The target is a DUF6933 domain-containing protein from Rickettsia, possibly a single domain of it.

Target sequence: MPQFRLTAKIAKALKVLELKNPNNCTKLYDDWYLDVTRISRKKVFIFMHIHSKIAFAIPSYEIGGINSLFECFALLLRDCLNSLGYEEIAEQAYDYFCCHISQINFVKTNDKSTLRYVSNFILQLDIAYKKLNDISQYICDNVSEDWLDHFIKYRDQSNAYTTPRKLLKKLLP

Starting minibinder: QDENNFTQPELFLMKKHLRKLLKVWAEKNGVDVFEAIEKSSSMSKEDQIKLYYELKKEYGKYVK

This is the structural model for those sequences.
Amino acid sequence: MPQFRLTAKIAKALKVLELKNPNNCTKLYDDWYLDVTRISRKKVFIFMHIHSKIAFAIPSYEIGGINSLFECFALLLRDCLNSLGYEEIAEQAYDYFCCHISQINFVKTNDKSTLRYVSNFILQLDIAYKKLNDISQYICDNVSEDWLDHFIKYRDQSNAYTTPRKLLKKLLP
Amino acid sequence: QDENNFTQPELFLMKKHLRKLLKVWAEKNGVDVFEAIEKSSSMSKEDQIKLYYELKKEYGKYVK
Repeated sequence: MPQFRLTAKIAKALKVLELKNPNNCTKLYDDWYLDVTRISRKKVFIFMHIHSKIAFAIPSYEIGGINSLFECFALLLRDCLNSLGYEEIAEQAYDYFCCHISQINFVKTNDKSTLRYVSNFILQLDIAYKKLNDISQYICDNVSEDWLDHFIKYRDQSNAYTTPRKLLKKLLP
Repeated sequence: QDENNFTQPELFLMKKHLRKLLKVWAEKNGVDVFEAIEKSSSMSKEDQIKLYYELKKEYGKYVK
């Protein structure tokens, strides 16, 4: 089942009554943080893959209802995987999220290090907004694309830096 | 996919592909990409769909 990790704040906003404990996911493209923030008073949904740290953003005015949110996320994930040359996996991931959209497992988040990466991605969105005075889906997509090559410190005790693109390539066969 | 009755995800996808096509068109014609995208976003839904199919016909080979 698709797994999304929520804070108590976003669980309330999505009207999720109960958060379960996280499961070990069998799909390499599963297990996502889902957050919501405000940039220029506009709600923006944030998705970050737990294992690769690839990230997407969707302004709330671009979507309708919760079902449209996850379907639009699946479209962004497919497009990202296609652009990286993983076309078969891209279609598998799209079908997985869309076929199970009514069966999403909403779980607690307790991973403070992943929340740091989410905050850093949100900072990139805020920087883009301040430069362009706009936070459209086009700008969100550009920030997500640049984020693929953003240097991040993997496993807090490591002195080695990596990128979300490199982490994703390690996961994909 | 019903072109006249797009769902929200279908419209989301069409707009994303339209922006990719506009980027190619703008680069080949010496037009500012951001300006072209802003102009397209101000168009009606019907005109954006029409523009998408027109650009796809000519520039679709440059965009996946």

All structures and binding outcomes here are predictions from modeled interfaces, not measurements.

## Trial 1: Ile37

Binder Ile37, in helix 2, packs against target Tyr138. Swapping Ile37 to Lys is predicted to impair binding severely. The complex can no longer be modeled with confidence; a charged residue is probably a poor partner for that aromatic ring. The starting design remains the reference.

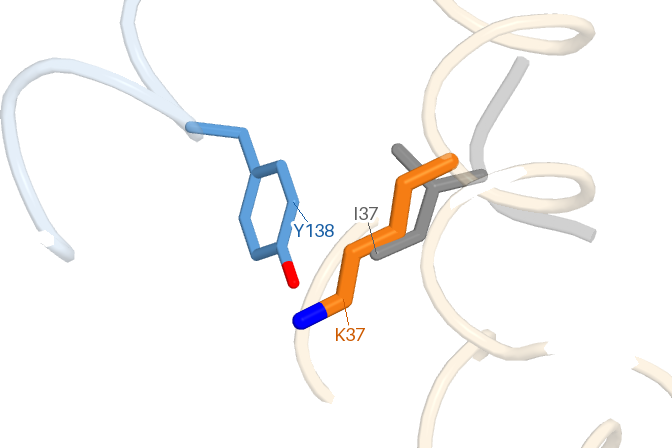
Binder Ile37 to Lys beside target Tyr138, with the old side chain gray, the new one orange and target residues blue. Each close-up shows one of several predicted models, with close polar atoms joined by dashes; a bond that most other predictions lack is treated as absent in the text.

## Trial 2: Leu13

In helix 1, binder Leu13 rests on target Leu75. Leu13 to Ile is predicted to be beneficial, and this design becomes the reference. Isoleucine keeps the contact, while binder Lys16 gains packing against target Asp141 and binder His17 hydrogen-bonds to target Asp79. The different branching may seat the helix better.

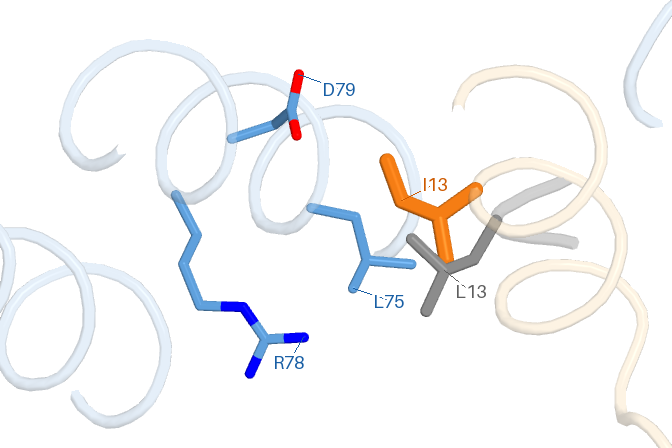
Binder Leu13 to Ile, with target Leu75, Arg78 and Asp79.

## Trial 3: Phe12 and His17

The helix 1 swaps are Phe12 to Tyr and His17 to Val. The phenylalanine lies among target Ile58, Ile63, Cys72, Leu76 and Gln137, and the histidine bonds to target Asp79. Together they are predicted to be neutral, so neither is kept. Tyrosine fills much the same pocket, trading target Ile63 for Pro59 and Glu62 and adding a backbone hydrogen bond with Gln137. Valine only grazes target Asp79. Both changes may be tolerated, or a gain may offset a loss.

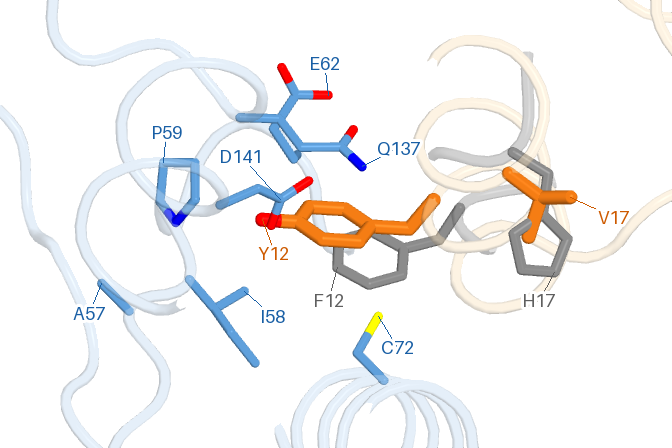
Binder Phe12 to Tyr and His17 to Val, with target residues including Ile58, Pro59, Glu62, Cys72 and Gln137.

## Trial 4: Lys16 and Phe34

Here Lys16 to Pro accompanies Phe34 to Tyr. Binder Lys16 lies against target Leu76 and forms salt bridges with Asp79 and Asp141; binder Phe34, in helix 2, packs on target Tyr138. The predicted effect is strongly negative, and both are dropped. No reliable pose emerges. Proline is the likelier cause, since it removes the charge and disrupts helical hydrogen bonding, but the swaps are not separated.

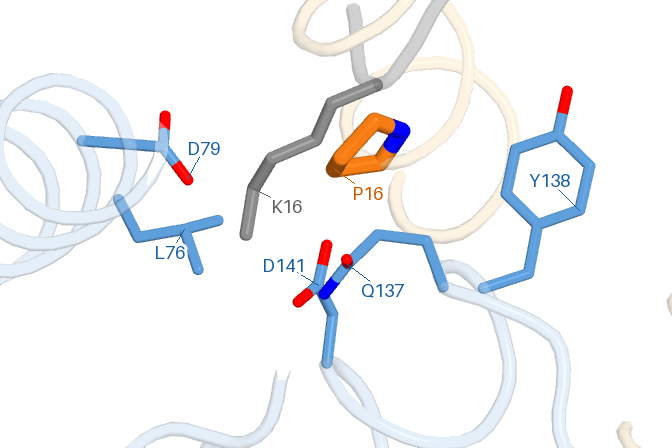
Binder Lys16 to Pro, with target Leu76, Asp79, Gln137, Tyr138 and Asp141.

## Trial 5: Phe12 and Val33

Phe12 to Leu changes the binder's pocket residue, and Val33 to Asp changes a helix 2 residue that just brushes target Tyr138. This variant is predicted to bind far worse and is discarded. Leucine retains target Cys72, Leu76 and Gln137 but misses Ile58 and Ile63, while the aspartate finds no lasting partner. An underfilled pocket is plausible, though either swap could contribute.

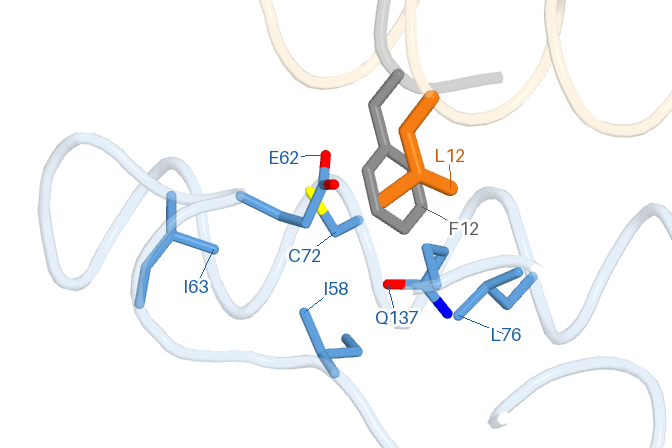
Binder Phe12 to Leu, with target Ile58, Glu62, Ile63, Cys72, Leu76 and Gln137.

## Trial 6: Phe12

Now Phe12 to Leu is made alone, replacing the ring that spans target Ile58, Ile63, Cys72, Leu76 and Gln137. It is computed to be highly unfavorable and is not kept. Both target isoleucines again lose contact, and binder Lys16 loses its packing on target Leu76 and its bridge to Asp141. This swap is thus sufficient for a large loss, probably because leucine lacks the ring's reach.

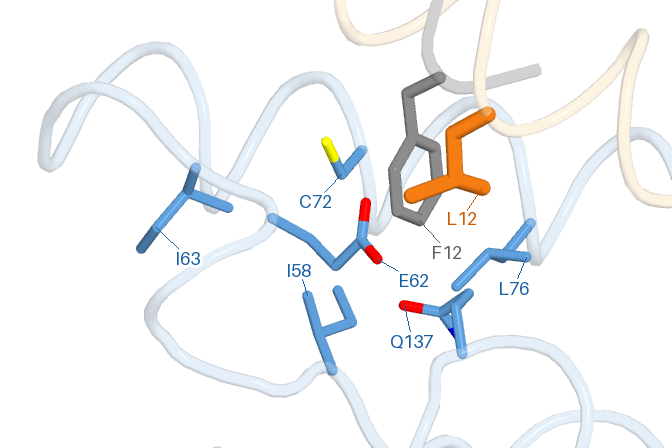
The single binder swap Phe12 to Leu, amid target Ile58, Glu62, Ile63, Cys72, Leu76 and Gln137.

## Trial 7: Lys64

The binder's terminal Lys64 makes only glancing contact with target Ser83. Lys64 to Arg is predicted to be neutral, leaving the reference unchanged. Arginine forms a salt bridge with target Glu87, but an ion pair at a presumably mobile, exposed chain end may be worth little.

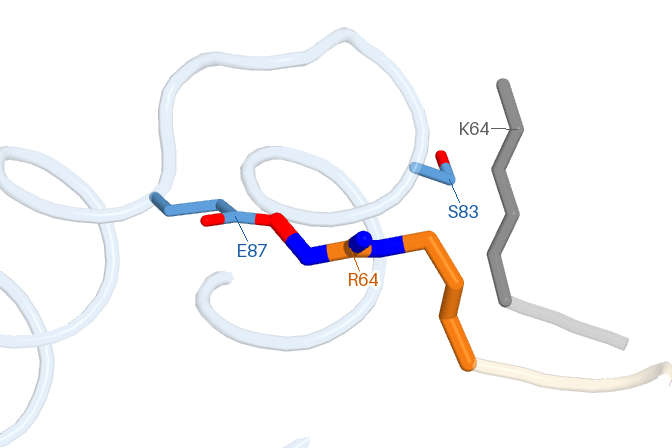
Binder Lys64 to Arg, with target Ser83 and Glu87.

## Trial 8: Phe34 and Ile37

Phe34 to Lys and Ile37 to Arg replace the helix 2 side chains that pack on target Tyr138. The pair is predicted to be deleterious and is set aside. The lysine has no stable contact, although the arginine packs against the tyrosine and hydrogen-bonds to it. That bond apparently cannot repay the lost nonpolar cover.

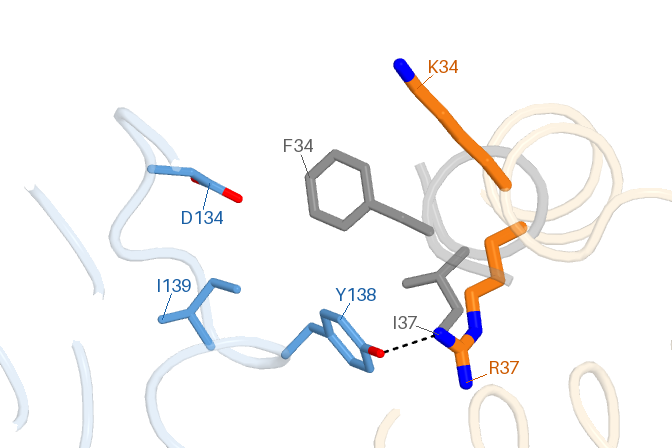
Binder Phe34 to Lys and Ile37 to Arg, with target Asp134, Tyr138 and Ile139.

## Trial 9: Phe12

Phe12 to His puts a different ring into the target pocket around Ile58, Cys72 and Leu76. The predicted effect is sharply negative, so phenylalanine stays. The binder's placement becomes uncertain. Histidine is smaller and more polar than phenylalanine or tyrosine, suggesting that the pocket needs a large hydrophobic ring.

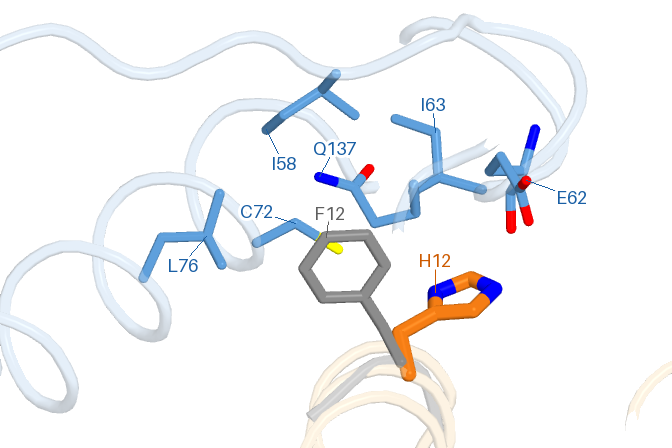
Binder Phe12 to His, laid onto the earlier design's pose, with target Ile58, Glu62, Ile63, Cys72, Leu76 and Gln137.

## Trial 10: Phe12 and Ile37

This trial combines Phe12 to Leu, in the target pocket, with Ile37 to Val, against target Tyr138. Binding is predicted to be much worse, and the reference stands. The model gives no trustworthy pose. Since the leucine swap alone causes a large loss, this says little about valine.

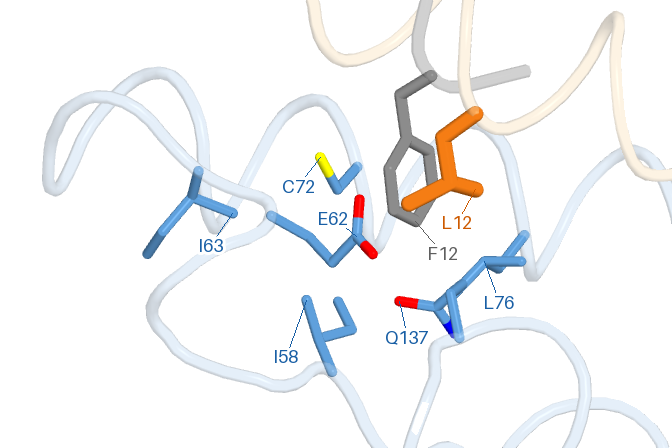
Binder Phe12 to Leu, shown with target Ile58, Glu62, Ile63, Cys72, Leu76 and Gln137.

## Trial 11: Pro9

Early in helix 1, binder Pro9 sits against target Ser68, Glu71 and Cys72. Pro9 to Met is computed to be very unfavorable and is dropped. No dependable complex is obtained. Proline's compact ring may suit this close approach, and its rigidity may help define the start of the helix.

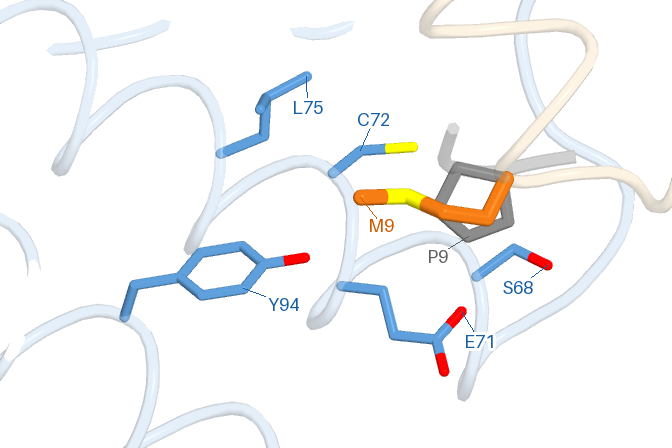
Binder Pro9 to Met, with target Ser68, Glu71, Cys72, Leu75 and Tyr94.

## Trial 12: Lys20

Binder Lys20, in helix 1, forms a salt bridge with target Asp79. Lys20 to Tyr leaves predicted binding about the same and is not adopted. Tyrosine makes no persistent contact, and the bridge from binder Lys16 to target Asp141 also disappears. These ion pairs seem to contribute little.

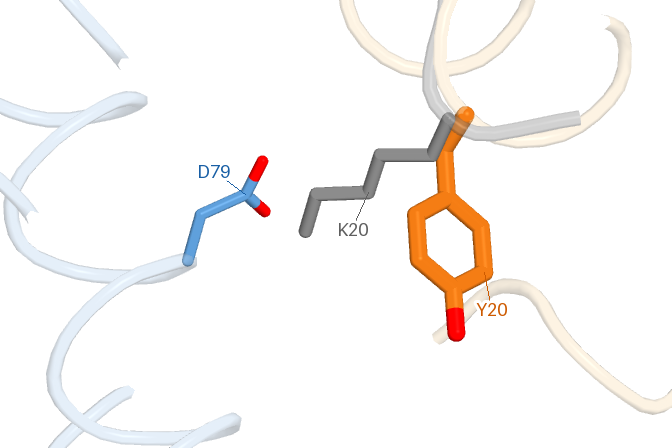
Binder Lys20 to Tyr, with target Asp79.

## Trial 13: Ile37 and Glu38

The helix 2 swaps are Ile37 to Val and Glu38 to Lys. The isoleucine packs on target Tyr138; the glutamate has no steady contact, though in the starting design it lies near the like-charged target Asp134. The pair is predicted to improve binding, giving a new reference. Valine keeps the tyrosine contact, and binder Phe34 now also reaches target Ile139. Lysine has no fixed partner but may ease electrostatic repulsion. Neither swap can be credited separately.

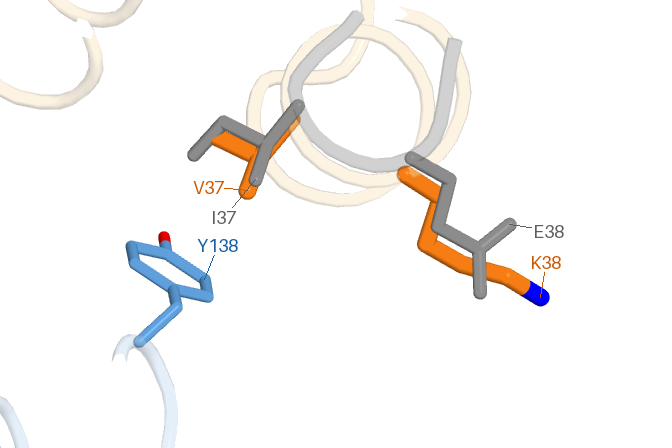
Binder Ile37 to Val and Glu38 to Lys, with target Tyr138.

## Trial 14: Leu11 and Arg19

Leu11 to Phe and Arg19 to Tyr both fall in helix 1. The leucine has no regular target contact, while the arginine packs on target Gln137 and Tyr138 and pairs with Asp141. The predicted effect is positive, and both enter the reference. Phe11 also stays clear of the target, and Tyr19 keeps the packing without the salt bridge. Binder Phe12 gains a backbone hydrogen bond with target Gln137, and binder Ile13 extends to target Leu76 and Asp79, although binder Gln8 and Lys16 lose some contacts. The helix may settle more snugly, but which swap is responsible is unresolved.

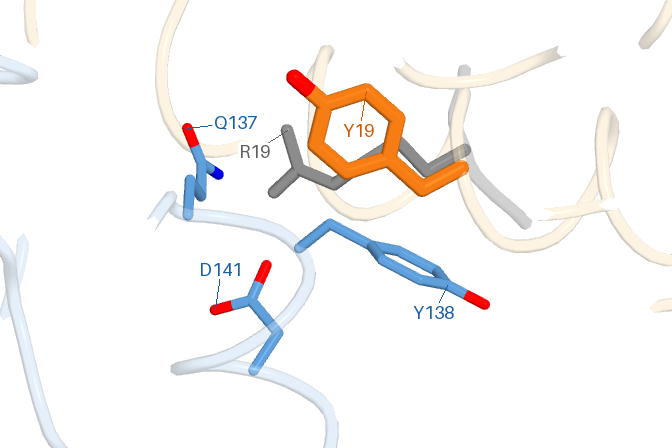
Binder Arg19 to Tyr, with target Gln137, Tyr138 and Asp141.

## Trial 15: Tyr19 and Ser41

Tyr19 to Arg reverses the swap beside target Gln137 and Tyr138, and Ser41 to Glu changes a helix 2 residue with no steady contact. The combination is predicted to be neutral and is not carried forward. Arginine recovers its bridge to target Asp141, and the glutamate skims target Ser136 and Tyr138. The contacts just gained by binder Phe12 and Ile13 vanish. Position 19 seems to accept either residue, so tyrosine cannot safely be credited with the preceding gain.

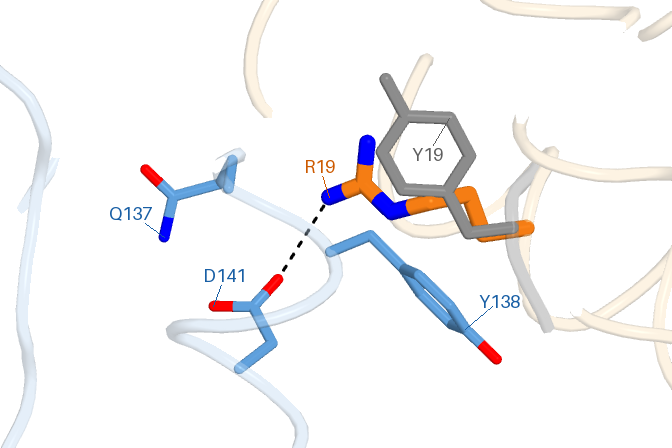
Binder Tyr19 to Arg, with target Gln137, Tyr138 and Asp141.

## Trial 16: Lys64

Lys64 to His alters the binder's terminal residue, in faint contact with target Ser83. Predicted binding is essentially unchanged, and lysine stays. Histidine makes no lasting contact, consistent with this end lying outside the working interface.

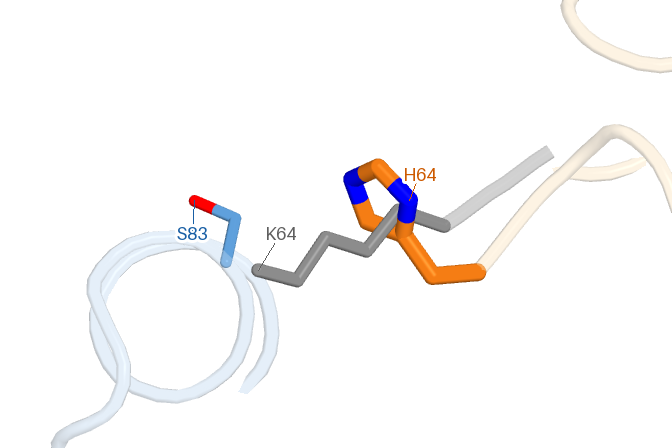
Binder Lys64 to His, with target Ser83.

## Trial 17: Asn5

Binder Asn5, in the loop before helix 1, has no stable target contact. Asn5 to Asp is computed to be neutral and is not retained. Aspartate likewise finds no partner, and a regained hydrogen bond from binder Gln8 to the backbone of target Glu62 makes no evident difference.

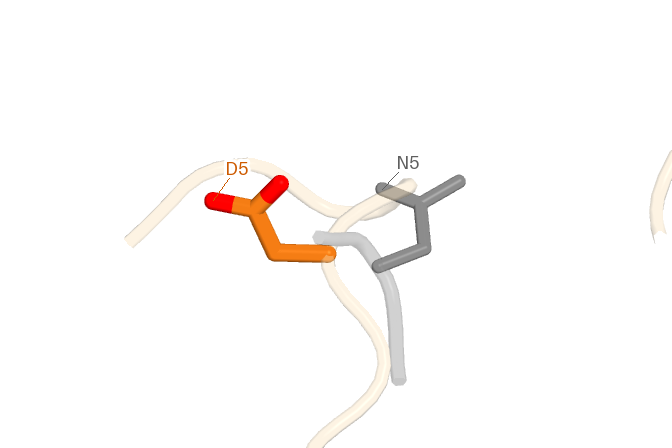
Binder Asn5 to Asp, with no target residue close enough to draw.

## The resulting design

The best design comes from trial 14 and carries Leu11 to Phe, Leu13 to Ile, Arg19 to Tyr, Ile37 to Val and Glu38 to Lys. It is predicted to bind far better than the start, with a confidently modeled interface.

Final sequence: QDENNFTQPEFFIMKKHLYKLLKVWAEKNGVDVFEAVKKSSSMSKEDQIKLYYELKKEYGKYVK

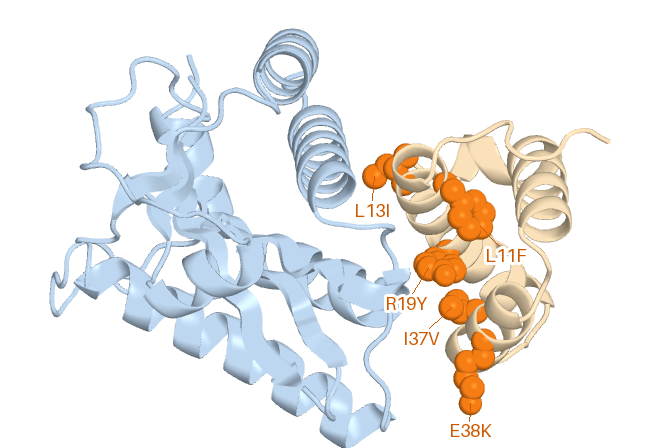
The whole final complex, with the target pale blue, the binder pale orange and side chains that differ from the start as orange spheres.

## What this target wants

The predictions favor a large aromatic ring at binder position 12, in the pocket around target Ile58, Cys72, Leu76 and Gln137. Phenylalanine suits it and tyrosine appears tolerated. Nearby, they favor proline at binder position 9 and isoleucine at 13, against target Leu75.

Target Tyr138 is best met by nonpolar side chains, binder Phe34 and Val37 or Ile37, with tyrosine or arginine alongside at 19. Binder Lys16 faces target Asp79 and Glu145 and is worth keeping, though it is never swapped alone. Binder Phe11 and Lys38 each arrive in a favorable pair, with their own contributions unknown. Binder positions 5, 20 and 64 look permissive, and individual salt bridges seem to matter less than packing.

The predictions argue against leucine or histidine at binder position 12, methionine at 9, positive charges against target Tyr138 from 34 and 37, and probably proline in the middle of helix 1.